Designing a small binder for a DUF488 domain-containing protein

How does a small helical protein hold on to a surface where aromatic rings and aliphatic side chains lie among charged groups and exposed backbone? That is the problem posed by this site on a DUF488 domain-containing protein from Methanoregulaceae. Covering nonpolar surface pays, but any polar group covered along with it loses its water and needs a new partner.

The target sequence, possibly one domain of the protein: MLFTSSFTKSAKHPGAVSIARFPPDWYTGRCYFPLAPKPAMLQIGDWAGYRRRYREEILAPLDPDAVLRELGVEGADHDVVLLCFEKNRSHCHRGLVAEWLEKKTGIRVPELDNGPGIQSTLWDQDCR

The starting binder, 63 residues long: GKSAVEKALERMPFDKRNIVIFVIEKDAEENGTEADLENVSIEEAKRLLKKNGFSWLIAELDQ

In silico complex, binder last:
Amino acid sequence: MLFTSSFTKSAKHPGAVSIARFPPDWYTGRCYFPLAPKPAMLQIGDWAGYRRRYREEILAPLDPDAVLRELGVEGADHDVVLLCFEKNRSHCHRGLVAEWLEKKTGIRVPELDNGPGIQSTLWDQDCR
Amino acid sequence: GKSAVEKALERMPFDKRNIVIFVIEKDAEENGTEADLENVSIEEAKRLLKKNGFSWLIAELDQ
Repeated sequence: MLFTSSFTKSAKHPGAVSIARFPPDWYTGRCYFPLAPKPAMLQIGDWAGYRRRYREEILAPLDPDAVLRELGVEGADHDVVLLCFEKNRSHCHRGLVAEWLEKKTGIRVPELDNGPGIQSTLWDQDCR
Repeated sequence: GKSAVEKALERMPFDKRNIVIFVIEKDAEENGTEADLENVSIEEAKRLLKKNGFSWLIAELDQ
């Protein structure tokens, strides 16, 4: 399965894959930089502008089936978990990736559960 | 009102702000506390950025 999560919750997950441009220096897991925002995007303060540029400059050139293969989603011994910094994926590029993969390939890419307890459904599938 | 850290965060682009919040939240979790942006000083936020490898962001807190 493929999930999204944060460094706080999942940095030590065996399937962790950072999609941040600059992960924390103590992070020793996998990185997948084709999905990281470009350095210039770190200056964008407008969410609508950020979303438009991330979709056009990062996602549009990528083949989603190739991304899934490079991430190793098929045949993995454990789940693959895409990481960035935000506690929840609202206003975060990991949410844009989840939306893009779901639309292009039909797979679900839910936010990984924060532990035992109530799952927040406001963040699943909500990319409107 | 708002603390100096909170005011600095409002001026930051989304990705930079999220890194600062992340280092504060991680420190609180390590200490068994909840993050409290109202009570984190600029100097403490800078220390946490350095601790996690984000020294390149320190200047953003000086605005």

Every structure and outcome here is computed, and none has been checked by experiment. Each trial mutates the parent sequence, meaning the best design so far, and is compared with it. Residues belong to the binder unless identified as the target's.

1. What follows from E25D+F54L, when E25 lies against the target's K87 and F54 against its F22, P23, P24 and F85? Computed binding is about unchanged, and the parent sequence stays. D25 has no steady partner and L54 keeps only the target's F85, so the lost contacts seem dispensable in this design.

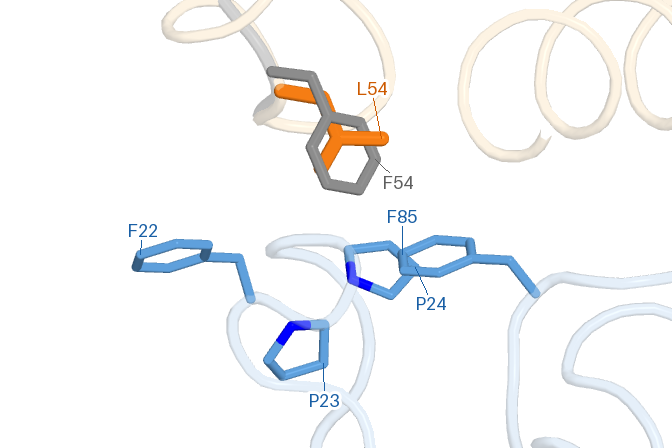
F54L beside the target's F22, P23, P24 and F85, with the old side chain gray, the new one orange and target residues blue. In every panel, a dashed line is a polar contact in that particular model; the text counts only contacts that most of the models share.

2. D15 touches the target's L42 and hydrogen-bonds to its Y50, but sits near its like-charged E86; E29 grazes the target's T8, and the backbone of G53 bonds to its D25. How does D15N+E29Q+G53T fare? It is a poorer predicted binder, with no reliable placement on the target. Any relief of repulsion may be outweighed by putting branched threonine at a loop glycine.

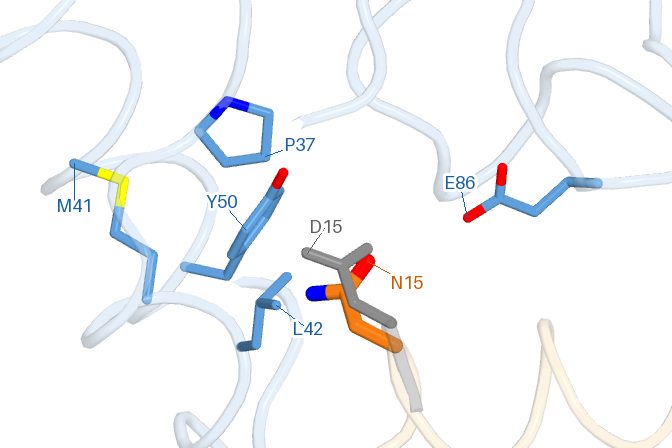
D15N with the target's P37, M41, L42, Y50 and E86.

3. What about F14V+K16E? F14 meets the target's G45 and W47 and pairs backbones with its I44, while K16 touches the target's L42 and hydrogen-bonds to its Q43. The variant comes out far behind in the prediction, and its position is uncertain. Valine is a weak helix former, and an acid may suit the target's L42 poorly; either could be responsible.

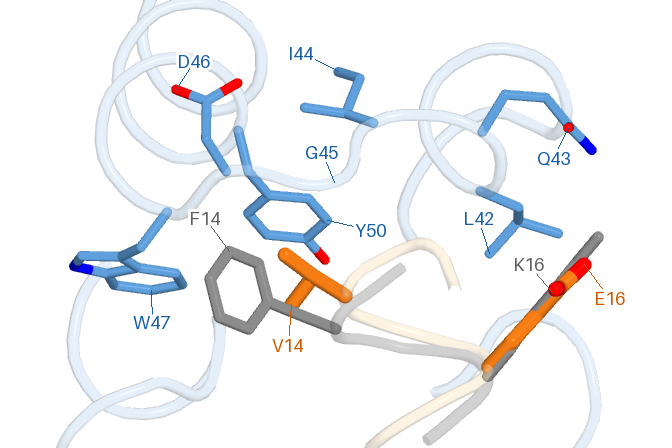
F14V+K16E by the target's L42 through W47 and Y50.

4. F22 sits among the target's F7, P24, W26 and F85, F54 shares part of that patch, and W56 covers the target's F22 and L42. What does F22Q+F54L+W56L do? Computed binding drops sharply, and no dependable complex emerges. Since F54L was tolerated earlier, suspicion falls on the other mutations or on losing three rings together.

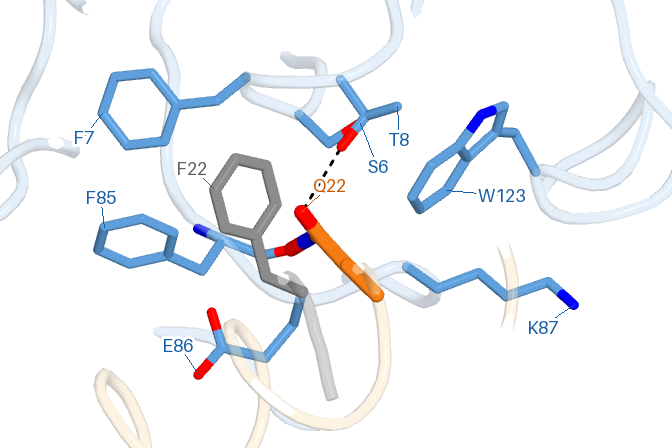
F22Q with target residues including F7, T8, F85, E86 and K87.

5. How does D15H+E29R+G53N compare, at the positions facing the target's Y50, T8 and D25 respectively? It scores far below the parent sequence and cannot be placed with confidence. Histidine may crowd position 15, or the loop may need its glycine, but the effects cannot be separated.

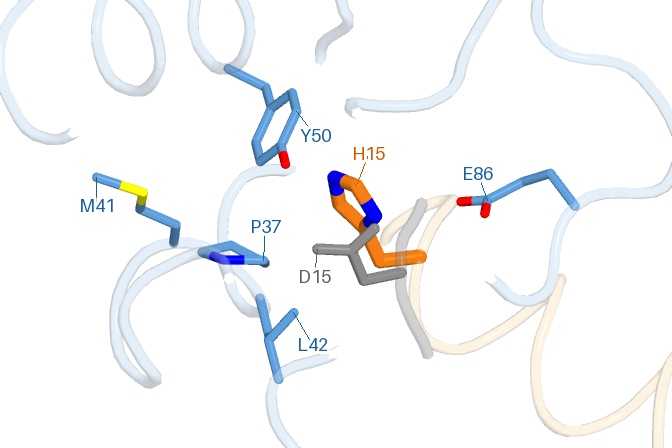
D15H with the target's P37, M41, L42, Y50 and E86.

6. P13 rests against the target's L42 and Q43, F22 occupies the aromatic patch, and E29 just reaches the target's T8. Where does P13R+F22L+E29L land? Far behind in the prediction, without a trustworthy binding arrangement. Leucine is nonpolar but may not replace a flat ring, and arginine gives up proline's rigidity just before helix 2.

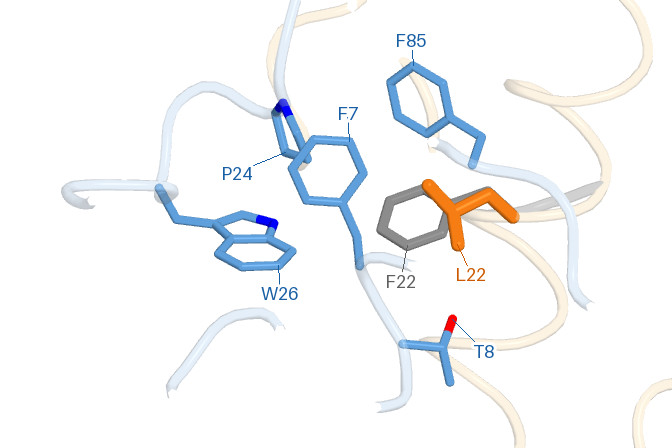
F22L, laid onto the earlier design's pose, with the target's F7, T8, P24, W26 and F85.

7. What happens with F14P+D15A+K50R? F14 holds the backbone bond to the target's I44, D15 the bond to its Y50, and K50 has no steady contact. This is a far better predicted binder and becomes the parent sequence. Both hydrogen bonds go: P14 lies against the target's G45 and D46, A15 against its L42, and R50 stays unengaged. Proline may brace the start of helix 2, while alanine removes a charge near the target's E86, though neither is tested alone.

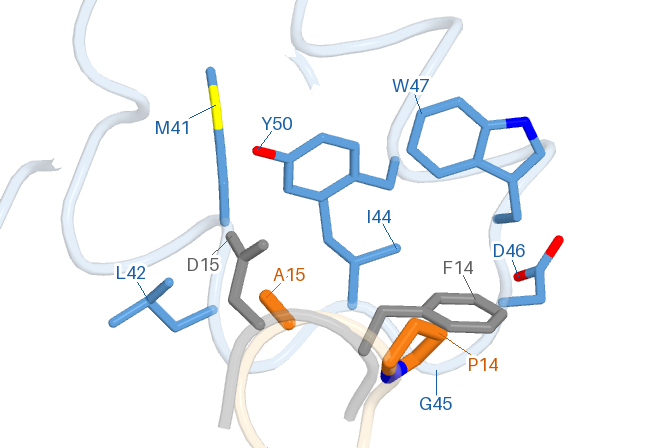
F14P+D15A with the target's M41, L42, I44 through W47 and Y50.

8. F22 and F54 both adjoin the target's P24 and F85, so what comes of F22Q+F54Y? Computed binding falls steeply, and the model finds no convincing fit. Both mutations bring polar groups to a nonpolar patch, probably at a cost in lost hydration.

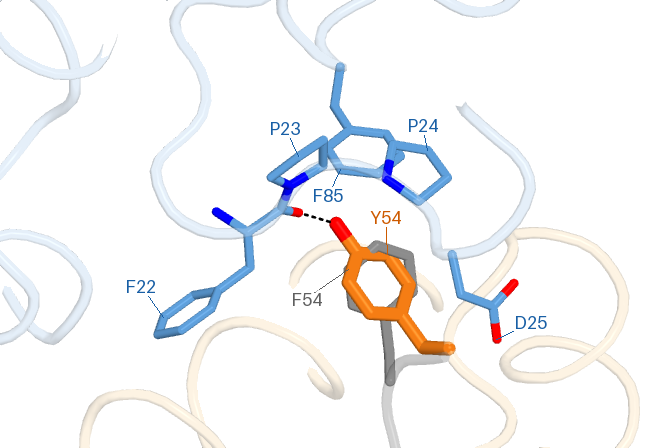
F54Y with the target's F22, P23, P24, D25 and F85.

9. K16 hydrogen-bonds to the target's Q43 beside its L42, and N18 to the target's E86. What is the effect of K16M+N18G? The variant comes out ahead in the prediction and is the new parent sequence. M16 lies along the target's L42 and Q43, while G18 only brushes its F85 and E86. F22 gains the target's T8, and F54 loses the target's F22. Methionine offers lysine's reach without its charge, and glycine may let the helix settle differently.

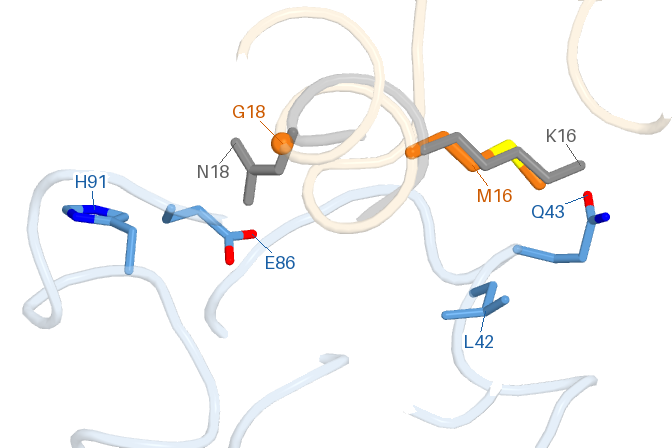
K16M+N18G with the target's L42, Q43, E86 and H91.

10. And G53Y+W56L, where G53 now skims the target's D25 and W56 covers its F22 and L42? It scores far below the parent sequence, with no credible docking. Tyrosine may strain the loop, and leucine may be too small to span what tryptophan did.

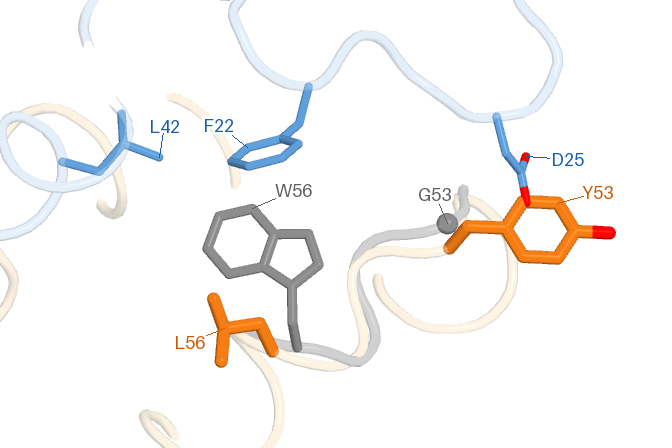
G53Y+W56L, laid onto the earlier design's pose, with the target's F22, D25 and L42.

11. P14 touches the target's G45 and D46, F54 its P23, P24 and F85, and A59 nothing steadily. How does P14F+F54P+A59E turn out? It is a much poorer predicted binder. F14 regains the backbone bond to the target's I44 and meets its D46, W47, Y50 and H91; P54 keeps only the target's F85, and E59 stays free. N52 trades its bonds to the target's D25 and W26 for a backbone bond to W26, suggesting that proline distorts the neighboring loop.

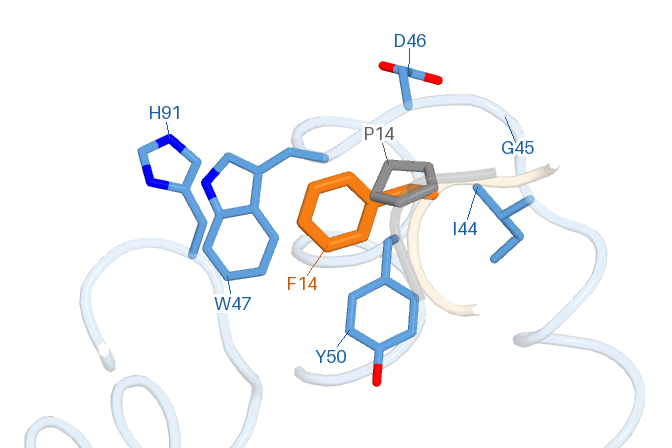
P14F with the target's I44 through W47, Y50 and H91.

12. What of P13S+N52D, when P13 touches the target's Q43, and N52 pairs backbones with its D25 and hydrogen-bonds to its W26? Computed binding goes far down. Yet these contacts survive, S13 adds a bond to the backbone of the target's L42, and D52 also rests against its W26. The contacts do not explain the loss; lost rigidity or an acid beside the target's D25 might.

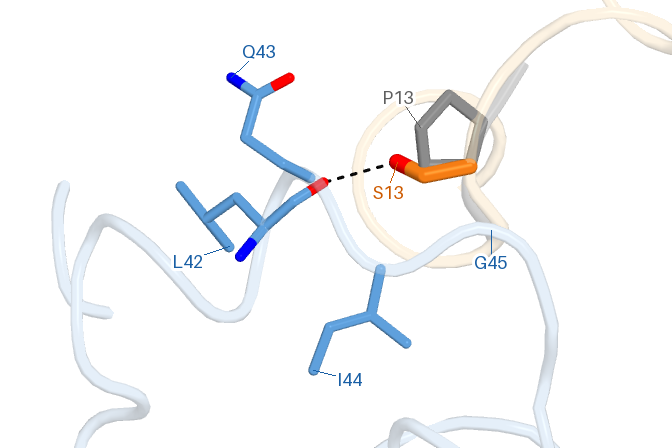
P13S with the target's L42, Q43, I44 and G45.

13. E6, L37 and E43 have no steady target partners, so what does E6S+L37P+E43S bring? It scores about level with the parent sequence, which is retained. The replacements stay out of the interface, and the fold apparently accommodates them.

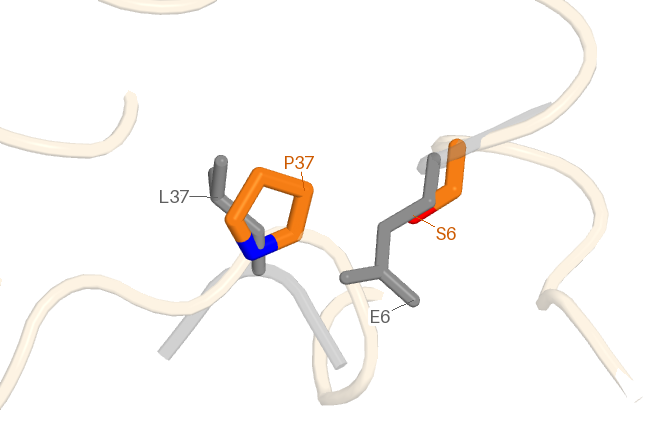
E6S+L37P, with no target residue close enough to draw.

14. A15 touches the target's L42, E25 grazes its K87, and N52 bonds to its D25 and W26. How does A15E+E25T+N52R do? It falls far behind in the prediction, its placement unresolved. Glutamate may revive repulsion with the target's E86, and arginine may not fit where asparagine did.

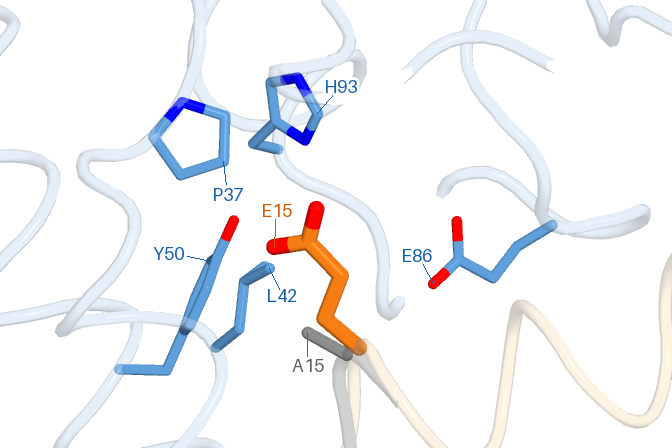
A15E, laid onto the earlier design's pose, with the target's P37, L42, Y50, E86 and H93.

15. What does D27Y+I58Y do at two positions without steady target contact? Computed binding hardly moves, and the parent sequence stands. F54 regains the target's F22, but neither tyrosine engages the target, presumably because both lie away from it.

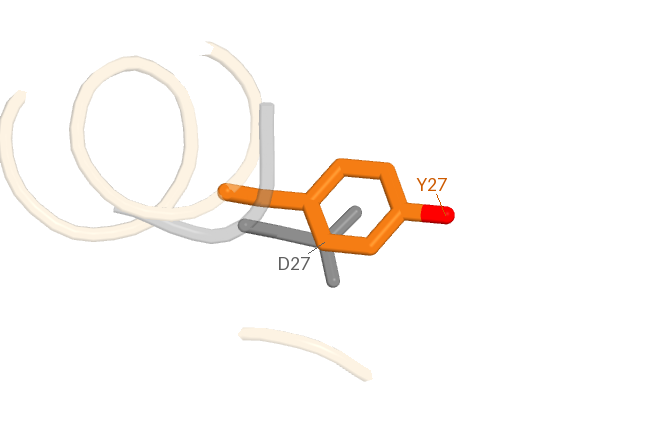
D27Y, with no target residue near enough to show.

16. M16 lies on the target's L42 and Q43, K26 on its W26, and N52 bonds to that same tryptophan. What results from M16D+K26V+N52E? A far poorer predicted binder, with no well-defined complex. Acids beside the target's L42 and D25 are plausible liabilities, and valine may fall short of the ring that lysine reached.

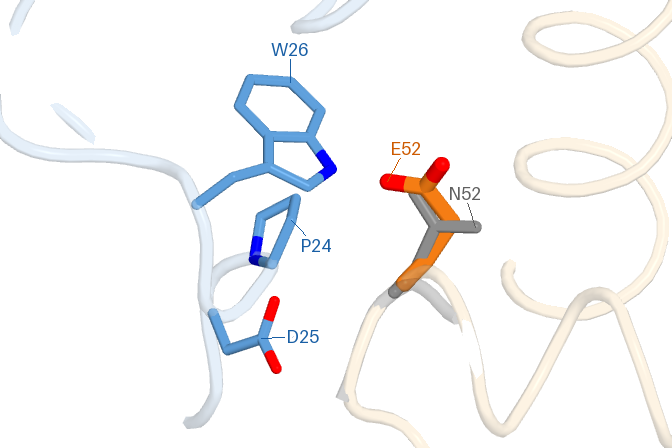
N52E, laid onto the earlier design's pose, with the target's P24, D25 and W26.

17. How about F22L+E29P+F54L, which alters both rings beside the target's P24 and F85, plus a light contact with its T8? The variant scores far below the parent sequence, and its docking is unreliable. Two leucines may underfill the patch, while proline this late in helix 2 could break it.

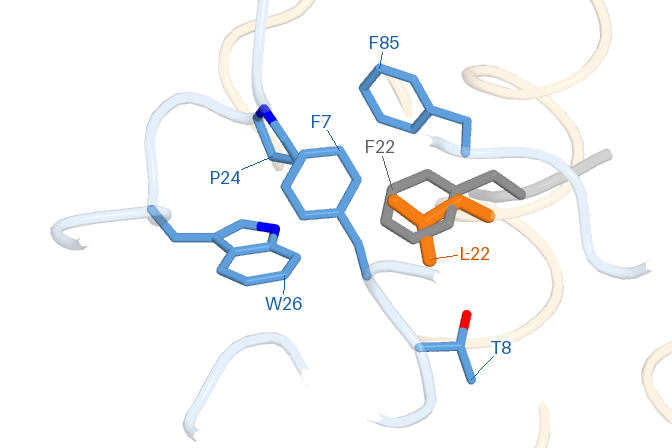
F22L with the target's F7, T8, P24, W26 and F85.

18. Neither T33 nor E43 steadily touches the target; what does T33V+E43S change? The prediction is essentially a tie, so the parent sequence remains. Both replacements stay clear of the target, which probably explains the indifference.

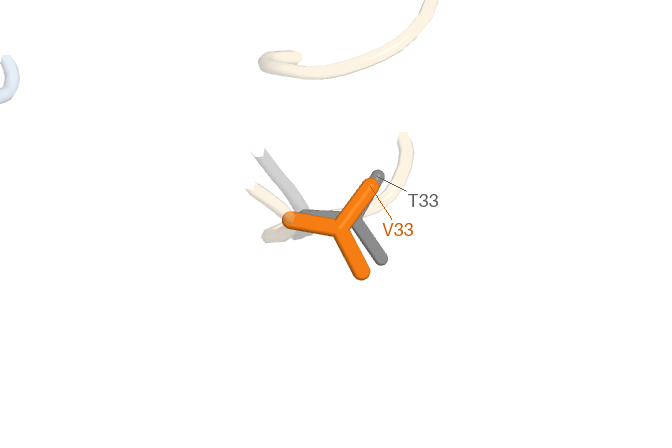
T33V, with no target residue within drawing range.

19. P13 meets the target's Q43, A15 its L42, and F54 its P23, P24 and F85. What is the outcome of P13L+A15E+F54Y? Computed binding goes down heavily. L13 spreads over the target's L42 through G45, and P14 moves to its W47. E15 now meets the target's A20, R21 and F85, bonding to the backbone of its R21 and F22, while Y54 bonds to the backbone of the target's F22 and P23. The binder seems to have shifted, perhaps to accommodate the new polar groups.

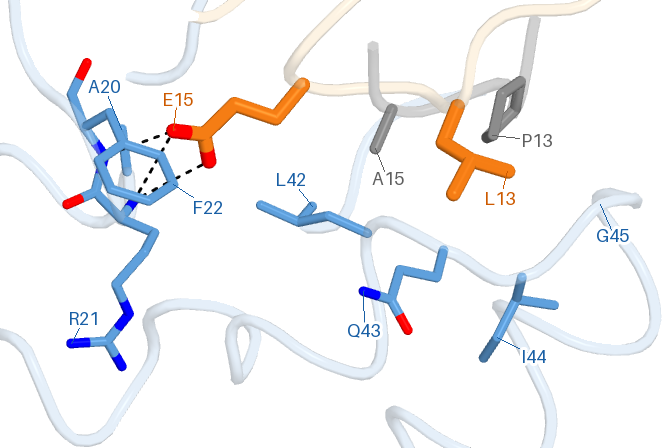
P13L+A15E with the target's A20, R21, F22 and L42 through G45.

The best design comes from trial 9 and carries F14P+D15A+K50R+K16M+N18G. It is a far better predicted binder than the start, with a confidently modeled interface.

Its sequence: GKSAVEKALERMPPAMRGIVIFVIEKDAEENGTEADLENVSIEEAKRLLRKNGFSWLIAELDQ

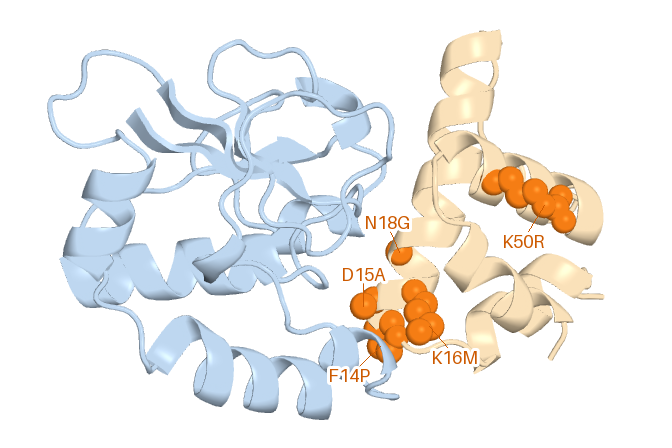
The whole final complex, with the target pale blue, the binder pale orange and side chains that differ from the start as orange spheres.

What does this target want? Because mutations came in groups, each preference is an inference. The predictions favor an aromatic ring at binder position 22, among the target's F7, T8, P24, W26 and F85, supported by I19 on the target's F85, K26 on its W26, and W56 on its F22 and L42. Position 54 suits a nonpolar side chain: phenylalanine is retained, and leucine was tolerated with the other rings intact.

Along the target's L42 through D46, the predictions favor prolines at binder positions 13 and 14, a small uncharged residue at 15 and methionine at 16, with glycine farther along at 18. Beside the target's D25 and W26, they favor neutral, hydrogen-bonding N52 followed by G53. They disfavor acids at 15, 16 and 52, smaller or polar replacements at 22 and 56, and tyrosine or proline at 54. Mutations confined to positions away from the interface offer little, and added hydrogen bonds do not by themselves make a better predicted binder.